# Nanobody variants against a CRM domain-containing protein

The nanobody covered a mostly helical surface of a CRM domain-containing protein, where small and nonpolar side chains lay among acidic ones, bordered by polar loops.

Target sequence: MEGSSGRAGISKRGIELADYVPKAVLSRAKSDQIEISVRIGRSGITEAVLGELSEQLDKRRLVKVKANRGAVRGSGERAELFEGLATATNSRLVFQRGNVAVFWFG

Starting nanobody: EVQLVESGGGVVQPGGSLRLSCAASGFTVGDNNLYWYRQAAGIERELIAAINPDGRTYYVDSVKGRFTISRDNSENTMYLQMNSLRAEDTGLYYCATLIIETRGSFERYWGQGTLVTVSS

Here is the predicted structure of the unmutated complex.
Amino acid sequence: MEGSSGRAGISKRGIELADYVPKAVLSRAKSDQIEISVRIGRSGITEAVLGELSEQLDKRRLVKVKANRGAVRGSGERAELFEGLATATNSRLVFQRGNVAVFWFG
Amino acid sequence: EVQLVESGGGVVQPGGSLRLSCAASGFTVGDNNLYWYRQAAGIERELIAAINPDGRTYYVDSVKGRFTISRDNSENTMYLQMNSLRAEDTGLYYCATLIIETRGSFERYWGQGTLVTVSS
Repeated sequence: MEGSSGRAGISKRGIELADYVPKAVLSRAKSDQIEISVRIGRSGITEAVLGELSEQLDKRRLVKVKANRGAVRGSGERAELFEGLATATNSRLVFQRGNVAVFWFG
Repeated sequence: EVQLVESGGGVVQPGGSLRLSCAASGFTVGDNNLYWYRQAAGIERELIAAINPDGRTYYVDSVKGRFTISRDNSENTMYLQMNSLRAEDTGLYYCATLIIETRGSFERYWGQGTLVTVSS
């Protein structure tokens, strides 16, 4: 459908249910094949982090991010940070374990 | 031509409120990631709030519960409602967008900023 242009993180082929992530994407997100390519430091979600992650997502669609030492004070803040990053890049958080998360730009 | 113009800054007492506006042209506000940043003297700009096309929002801890980002698609304008202002909120406030293209590039646009001073 031609009316769905312009939205980051949404399939360009038409209407897609935003709540679903393909099984193949979930499997890839859990694998060791994706190397960490973006890191978040003590400054959190900075302009530099947003730019870098957005560029990587646009190119690779599935990007692994690590929150470095000192980026968060605990697990609750870590989950919130990663969810915030998904929101700020209009992407989907599809895997998280410890200080590592994978984002999908579907 | 993409342009972002902030307004609504001013001088306010601690505990007071201000509403900032970011008038956009050259793109559709509802279709793009939108951001508010602030810059205190001598410090790099910091992201403080974001809203995405789905309407989801993000806030840094220091403003969460006090600031609200929103948009009005009919006016092609983004807003930042700032309540319970503190001295540490003083700074230059910028709106920004990140327009993402599927051809492996994105374009980043900034406003010129609007000054907020919180002083007794």

One side of this surface ran from target Ile45 to Asp58, and the other from around Glu80 to the loop carrying Asn90. Numbering is sequential along each chain and follows no antibody scheme.

In each trial, a script swapped one or two binder residues in the parent, the best design up to that point, and the variant was compared with that parent. All structures and shifts in binding were computed, and none was checked by experiment.

## Trial 1: serine in place of Asn52, isoleucine in place of Asp54

In CDR2, Asn52 lay against target Thr87 and Asn90, hydrogen bonding to Asn90 and the Thr87 backbone, while Asp54 only grazed Asn90. The double swap was predicted to bind more weakly. It could not be placed reliably on the target. Serine may be too short to make asparagine's bonds, but this trial did not separate the two swaps.

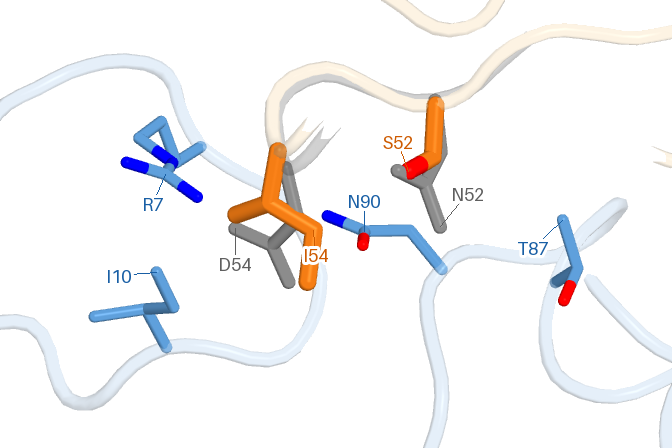
Serine and isoleucine (orange) in place of Asn52 and Asp54 (gray), overlaid on the parent's pose near target Thr87 and Asn90 (blue). Only one of the repeated predictions is pictured each time, with dashes for its possible hydrogen bonds; the discussion ignores those that don't recur across predictions.

## Trial 2: tyrosine in place of Asn52

A large aromatic side chain replaced the amide that linked target Thr87 and Asn90. Predicted binding was reduced, and no dependable pose emerged. Tyrosine probably cannot reproduce the hydrogen bonds of the compact asparagine, a shortcoming it would share with serine.

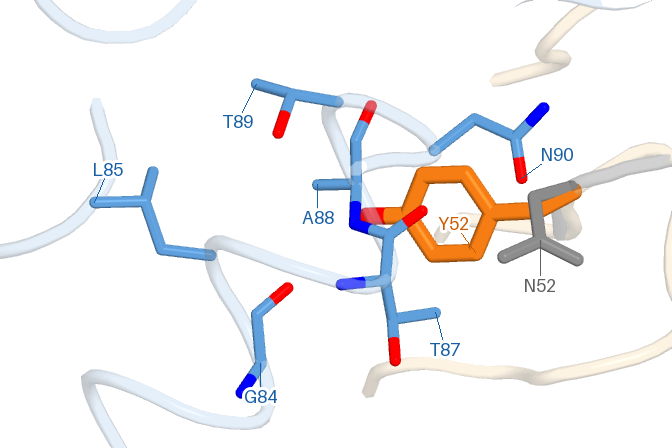
Tyrosine in place of Asn52, overlaid on the parent's pose near target Thr87, Ala88 and Asn90.

## Trial 3: phenylalanine in place of Tyr58

Tyr58 of CDR2 rested on target Ile45, Gly84 and Thr87. Removing its hydroxyl was predicted to diminish binding. The variant's placement was uncertain, and the parent's contacts did not explain the loss, since they included no hydrogen bond from that hydroxyl.

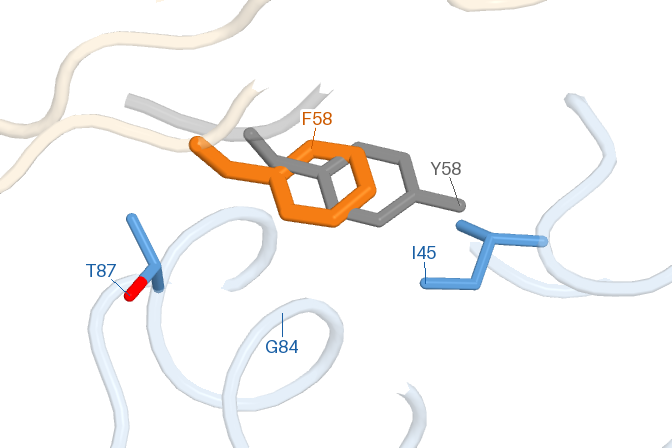
Phenylalanine in place of Tyr58, with target Ile45, Gly84 and Thr87.

## Trial 4: tryptophan in place of Tyr35

In CDR1, Tyr35 sat against target Leu50 and Ala88 and hydrogen bonded to the Ala88 backbone. The variant was predicted to bind more weakly. Its contacts could not be assigned with confidence, but a bulkier ring with no hydroxyl would probably struggle to preserve both the fit and the bond.

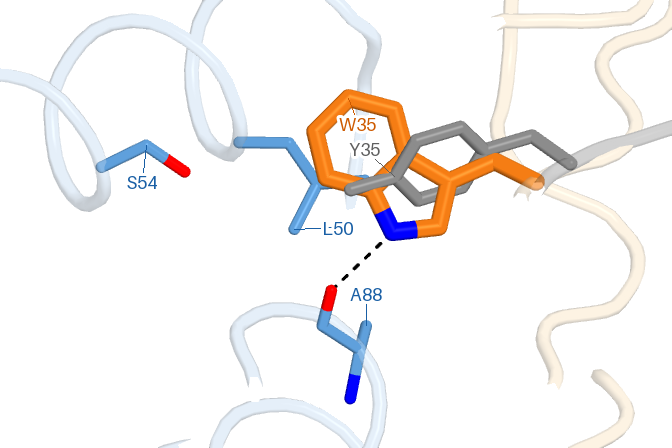
Tryptophan in place of Tyr35, with target Leu50, Ser54 and Ala88.

## Trial 5: tyrosine in place of Asn33

Asn33, also in CDR1, brushed target Ala88, Thr89 and Asn90. With tyrosine there, predicted binding was reduced. No trustworthy pose was found, perhaps because a ring has little room where the target helix ends.

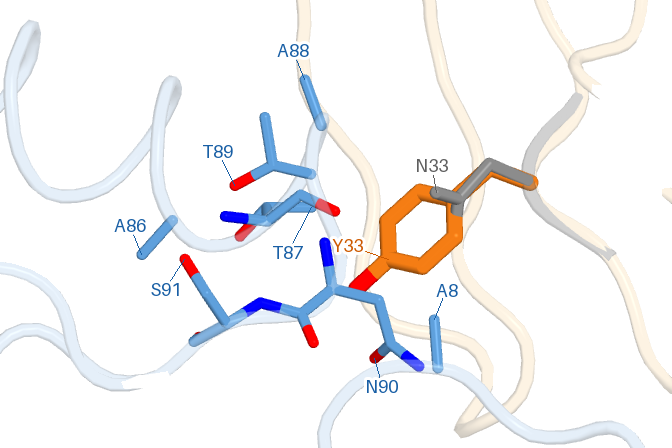
Tyrosine in place of Asn33, overlaid on the parent's pose near target Ala88, Thr89 and Asn90.

## Trial 6: tyrosine in place of Asp54

Binder Asp54 made only glancing contact with target Asn90. The swap was predicted to diminish binding and left the pose in doubt. So faint a contact does not explain this, although a small polar residue may help shape the CDR2 turn.

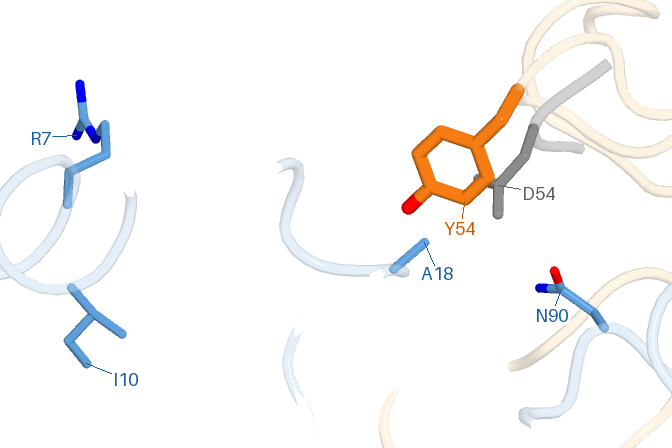
Tyrosine in place of Asp54, with target Arg7, Ile10, Ala18 and Asn90.

## Trial 7: asparagine in place of Tyr35, lysine in place of Arg103

Tyr35 engaged target Leu50 and Ala88, whereas Arg103 in CDR3 had no steady partner. Together the swaps reduced predicted binding, and the complex could not be modelled reliably. Loss of the tyrosine's packing and bond is a plausible cause, though neither swap was tested alone.

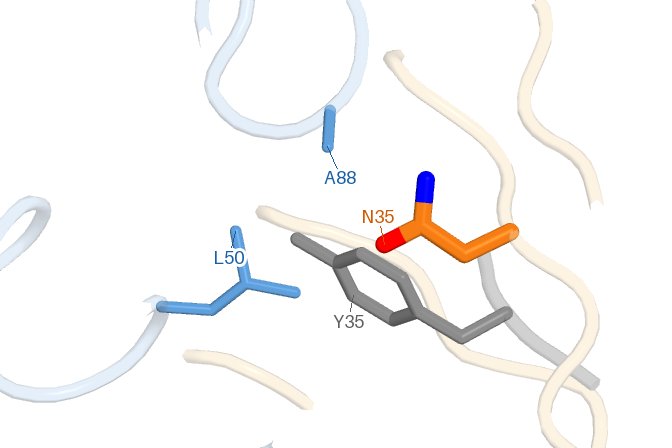
Asparagine in place of Tyr35, with target Leu50 and Ala88.

## Trial 8: isoleucine in place of Ser105

Ser105 in CDR3 lay just within reach of target Asp58. Predicted binding was essentially unchanged, and the parent was kept. Isoleucine skimmed target Glu55 instead, and binder Arg103 came near the like-charged target Arg61. The position seemed too peripheral to reward a hydrophobic side chain.

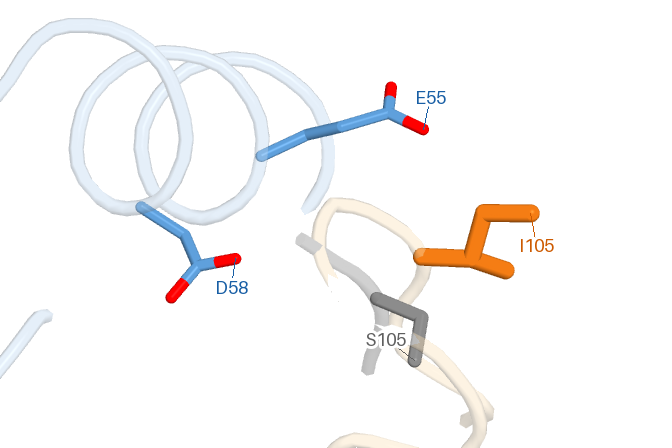
Isoleucine in place of Ser105, with target Glu55 and Asp58.

## Trial 9: isoleucine in place of Asp54

This swap from trial 1 was now made alone, replacing the aspartate that grazed target Asn90. The variant was predicted to bind more weakly and had no well-defined pose. As with tyrosine, a larger, less polar residue may have suited the turn poorly. The outcome of trial 1 therefore could not be pinned on serine.

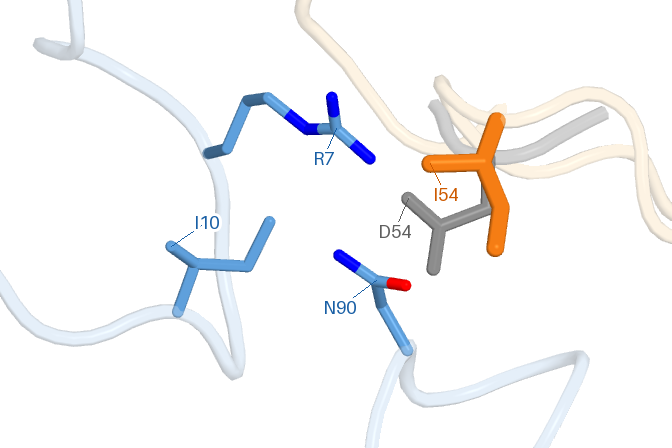
Isoleucine in place of Asp54, overlaid on the parent's pose near target Arg7, Ile10 and Asn90.

## Trial 10: tryptophan in place of Tyr58, lysine in place of Ser105

In the parent, still the starting design, Tyr58 covered target Ile45, Gly84 and Thr87, and Ser105 brushed target Asp58. Predicted binding was improved, and both swaps were carried forward.

Tryptophan covered the same residues, lysine touched Asp58 only lightly, and binder Leu47 lost its packing against target Ile45. A broader ring may bury more of the helix at Gly84, and a positive charge may suit the acidic surroundings of Asp58, but neither swap could be credited alone.

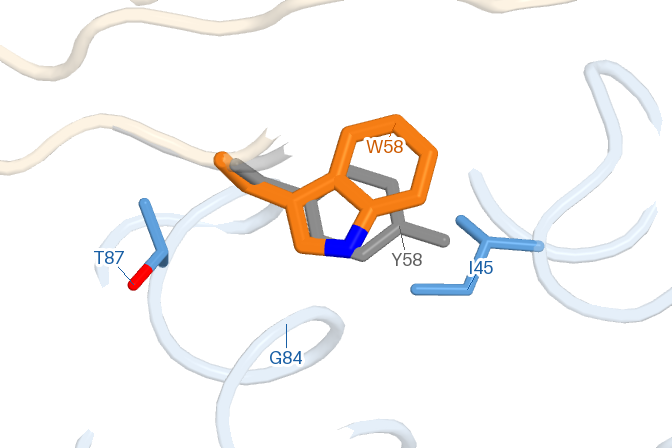
Tryptophan in place of Tyr58, with target Ile45, Gly84 and Thr87.

## Trial 11: arginine in place of Ile100

Ile100 in CDR3 leaned against target Asp58. The arginine variant was predicted to bind far more tightly and became the parent.

Arginine kept that packing and added a salt bridge to Asp58. Elsewhere, binder Leu47 regained target Ile45, and binder Arg56 settled against target Thr87 and hydrogen bonded to Asn90. The gain probably came from giving the carboxylate a charged partner where it had faced hydrocarbon.

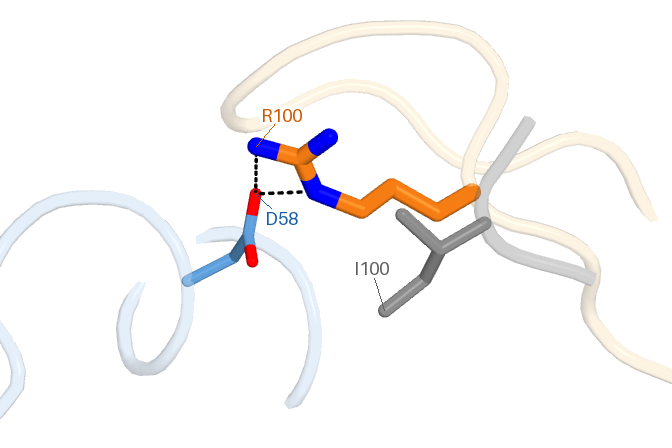
Arginine in place of Ile100, with target Asp58.

## Trial 12: tyrosine in place of Asn33, threonine in place of Gly104

In this parent, Asn33 hydrogen bonded to the backbone of target Ala88, and the backbone of Gly104 in CDR3 bonded to target Asp58. Predicted binding was greatly reduced.

The nanobody adopted a different pose, with Tyr33 bonding to target Glu47 and touching Leu50, and Thr104 lying against target Leu81. These new contacts apparently could not make up for the original arrangement.

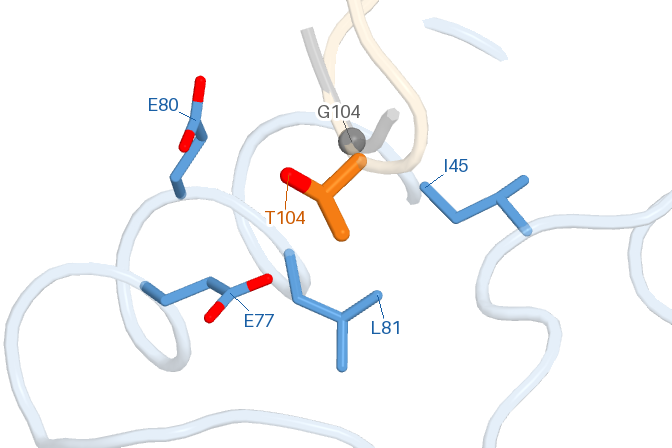
Threonine in place of Gly104, with the parent overlaid on the new pose near target Ile45, Glu77, Glu80 and Leu81.

## Trial 13: leucine in place of Thr57, serine in place of Arg108

Thr57 in CDR2 scarcely reached target Thr87, while Arg108 in CDR3 lay along target Glu47 and bonded to its backbone. The pair left predicted binding about the same and was not kept.

Leucine grazed target Gly3 and Thr87, and serine retained only faint contact with Glu47. Binder Glu44, Trp58 and Leu98 gained contacts with target Ser43, Glu80 and Gly51, respectively, while binder Arg103 left target Lys59. Gains and losses may have cancelled.

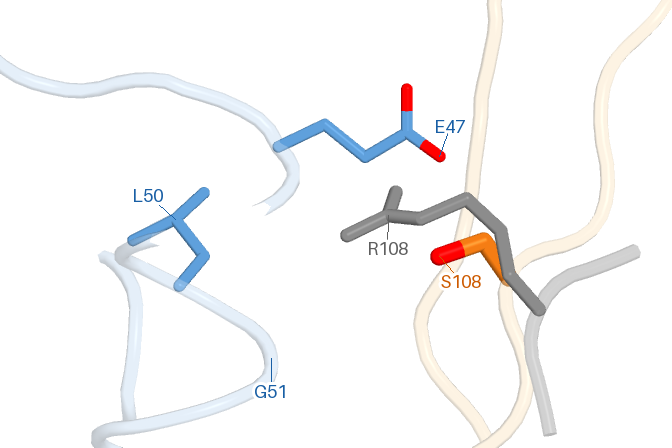
Serine in place of Arg108, with target Glu47, Leu50 and Gly51.

## Trial 14: phenylalanine in place of Arg108

An aromatic ring replaced the arginine that touched target Glu47 and bonded to its backbone. This swap was predicted to boost binding and was carried forward.

Phenylalanine gave up the bond but packed against both Glu47 and Leu50, suggesting that this part of the helix rewards nonpolar coverage. Binder Asn33 gained packing with target Ala88, and framework Tyr37 and Glu44 bonded to the target's Ile45 backbone and Ser43, respectively. Binder Arg56 and Trp58 lost their respective packing with target Thr87 and Ile45, and binder Lys64 lost its salt bridge to target Glu80.

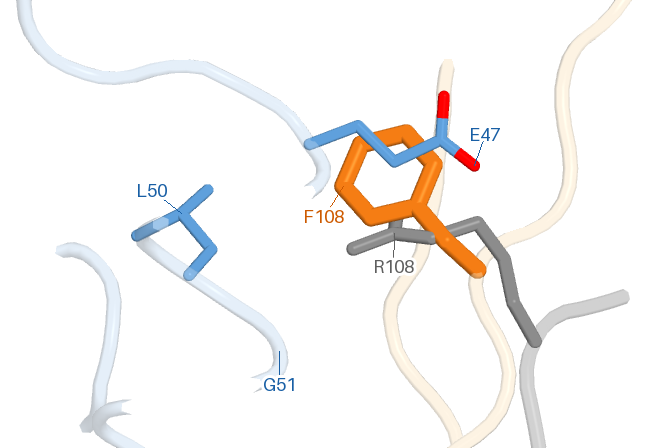
Phenylalanine in place of Arg108, with target Glu47, Leu50 and Gly51.

## Trial 15: threonine in place of Gly104

Gly104, whose backbone bonded to target Asp58, was now replaced on its own. Predicted binding was about level with the parent's, so glycine stayed.

Threonine lost that bond and only brushed target Glu55. Binder Leu98 and Arg100 lost their respective packing with target Leu50 and Asp58, and binder Phe106 lost a backbone bond to Glu55. The contacts did not explain why this cost so little. Although the parent had changed, the result pointed to Tyr33 as the likelier problem in trial 12.

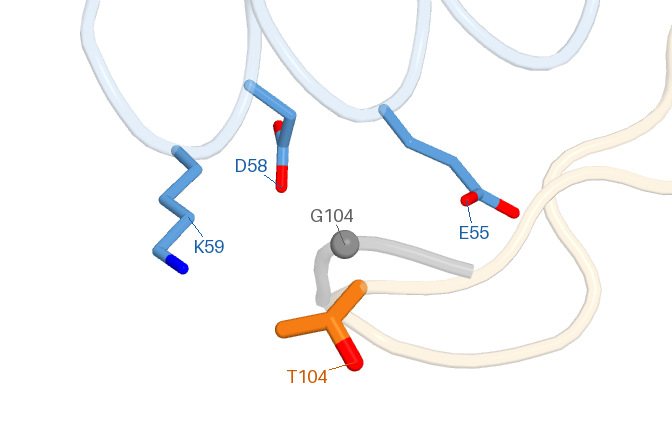
Threonine in place of Gly104, with target Glu55, Asp58 and Lys59.

## Trial 16: glutamate in place of Gly104

An acidic residue replaced the same glycine beside target Asp58. No clear change in binding was predicted, and the parent was retained. The backbone bond gave way to a light touch on target Glu55, and binder Arg100 lost its packing with Asp58. Its salt bridge persisted with both glutamate and threonine, which may account for the tolerance.

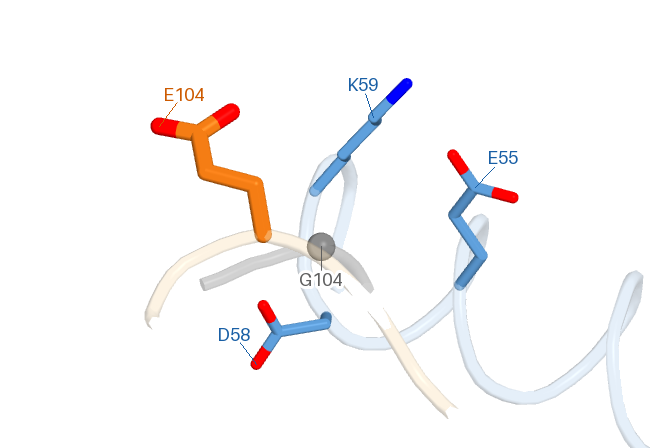
Glutamate in place of Gly104, with target Glu55, Asp58 and Lys59.

## The final design and what the target favored

The best design came from trial 14: EVQLVESGGGVVQPGGSLRLSCAASGFTVGDNNLYWYRQAAGIERELIAAINPDGRTWYVDSVKGRFTISRDNSENTMYLQMNSLRAEDTGLYYCATLIRETRGKFEFYWGQGTLVTVSS

It carried tryptophan in place of Tyr58, arginine in place of Ile100, lysine in place of Ser105 and phenylalanine in place of Arg108. Its interface was modelled with confidence, and it was predicted to bind far more tightly than the start.

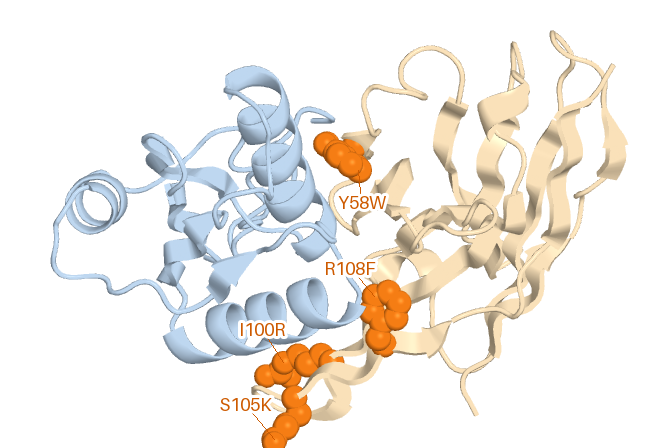
The final complex, with the target pale blue, the binder pale orange and the side chains that differ from the start as orange spheres.

Along the target helix from Glu47 to Asp58, the predictions favored a long, positive side chain at binder position 100 to pair with Asp58, and an aromatic ring at 108 over Glu47 and Leu50. Binder Leu98, Phe106 and Trp110 supplied further nonpolar packing. Over target Gly84 and Thr87, the predictions favored tryptophan at 58, though it was tested only together with lysine at 105.

Around target Ala88 and Asn90, they favored keeping the binder's polar residues: Tyr35 for packing and a backbone hydrogen bond, the compact amides Asn33 and Asn52, and Asp54 beside them. The swaps to avoid, on these predictions, were tyrosine at 33 or 52, tryptophan at 35, large hydrophobic residues at 54 and phenylalanine at 58. Threonine or glutamate at 104 and isoleucine at 105 were tolerated but offered no predicted gain.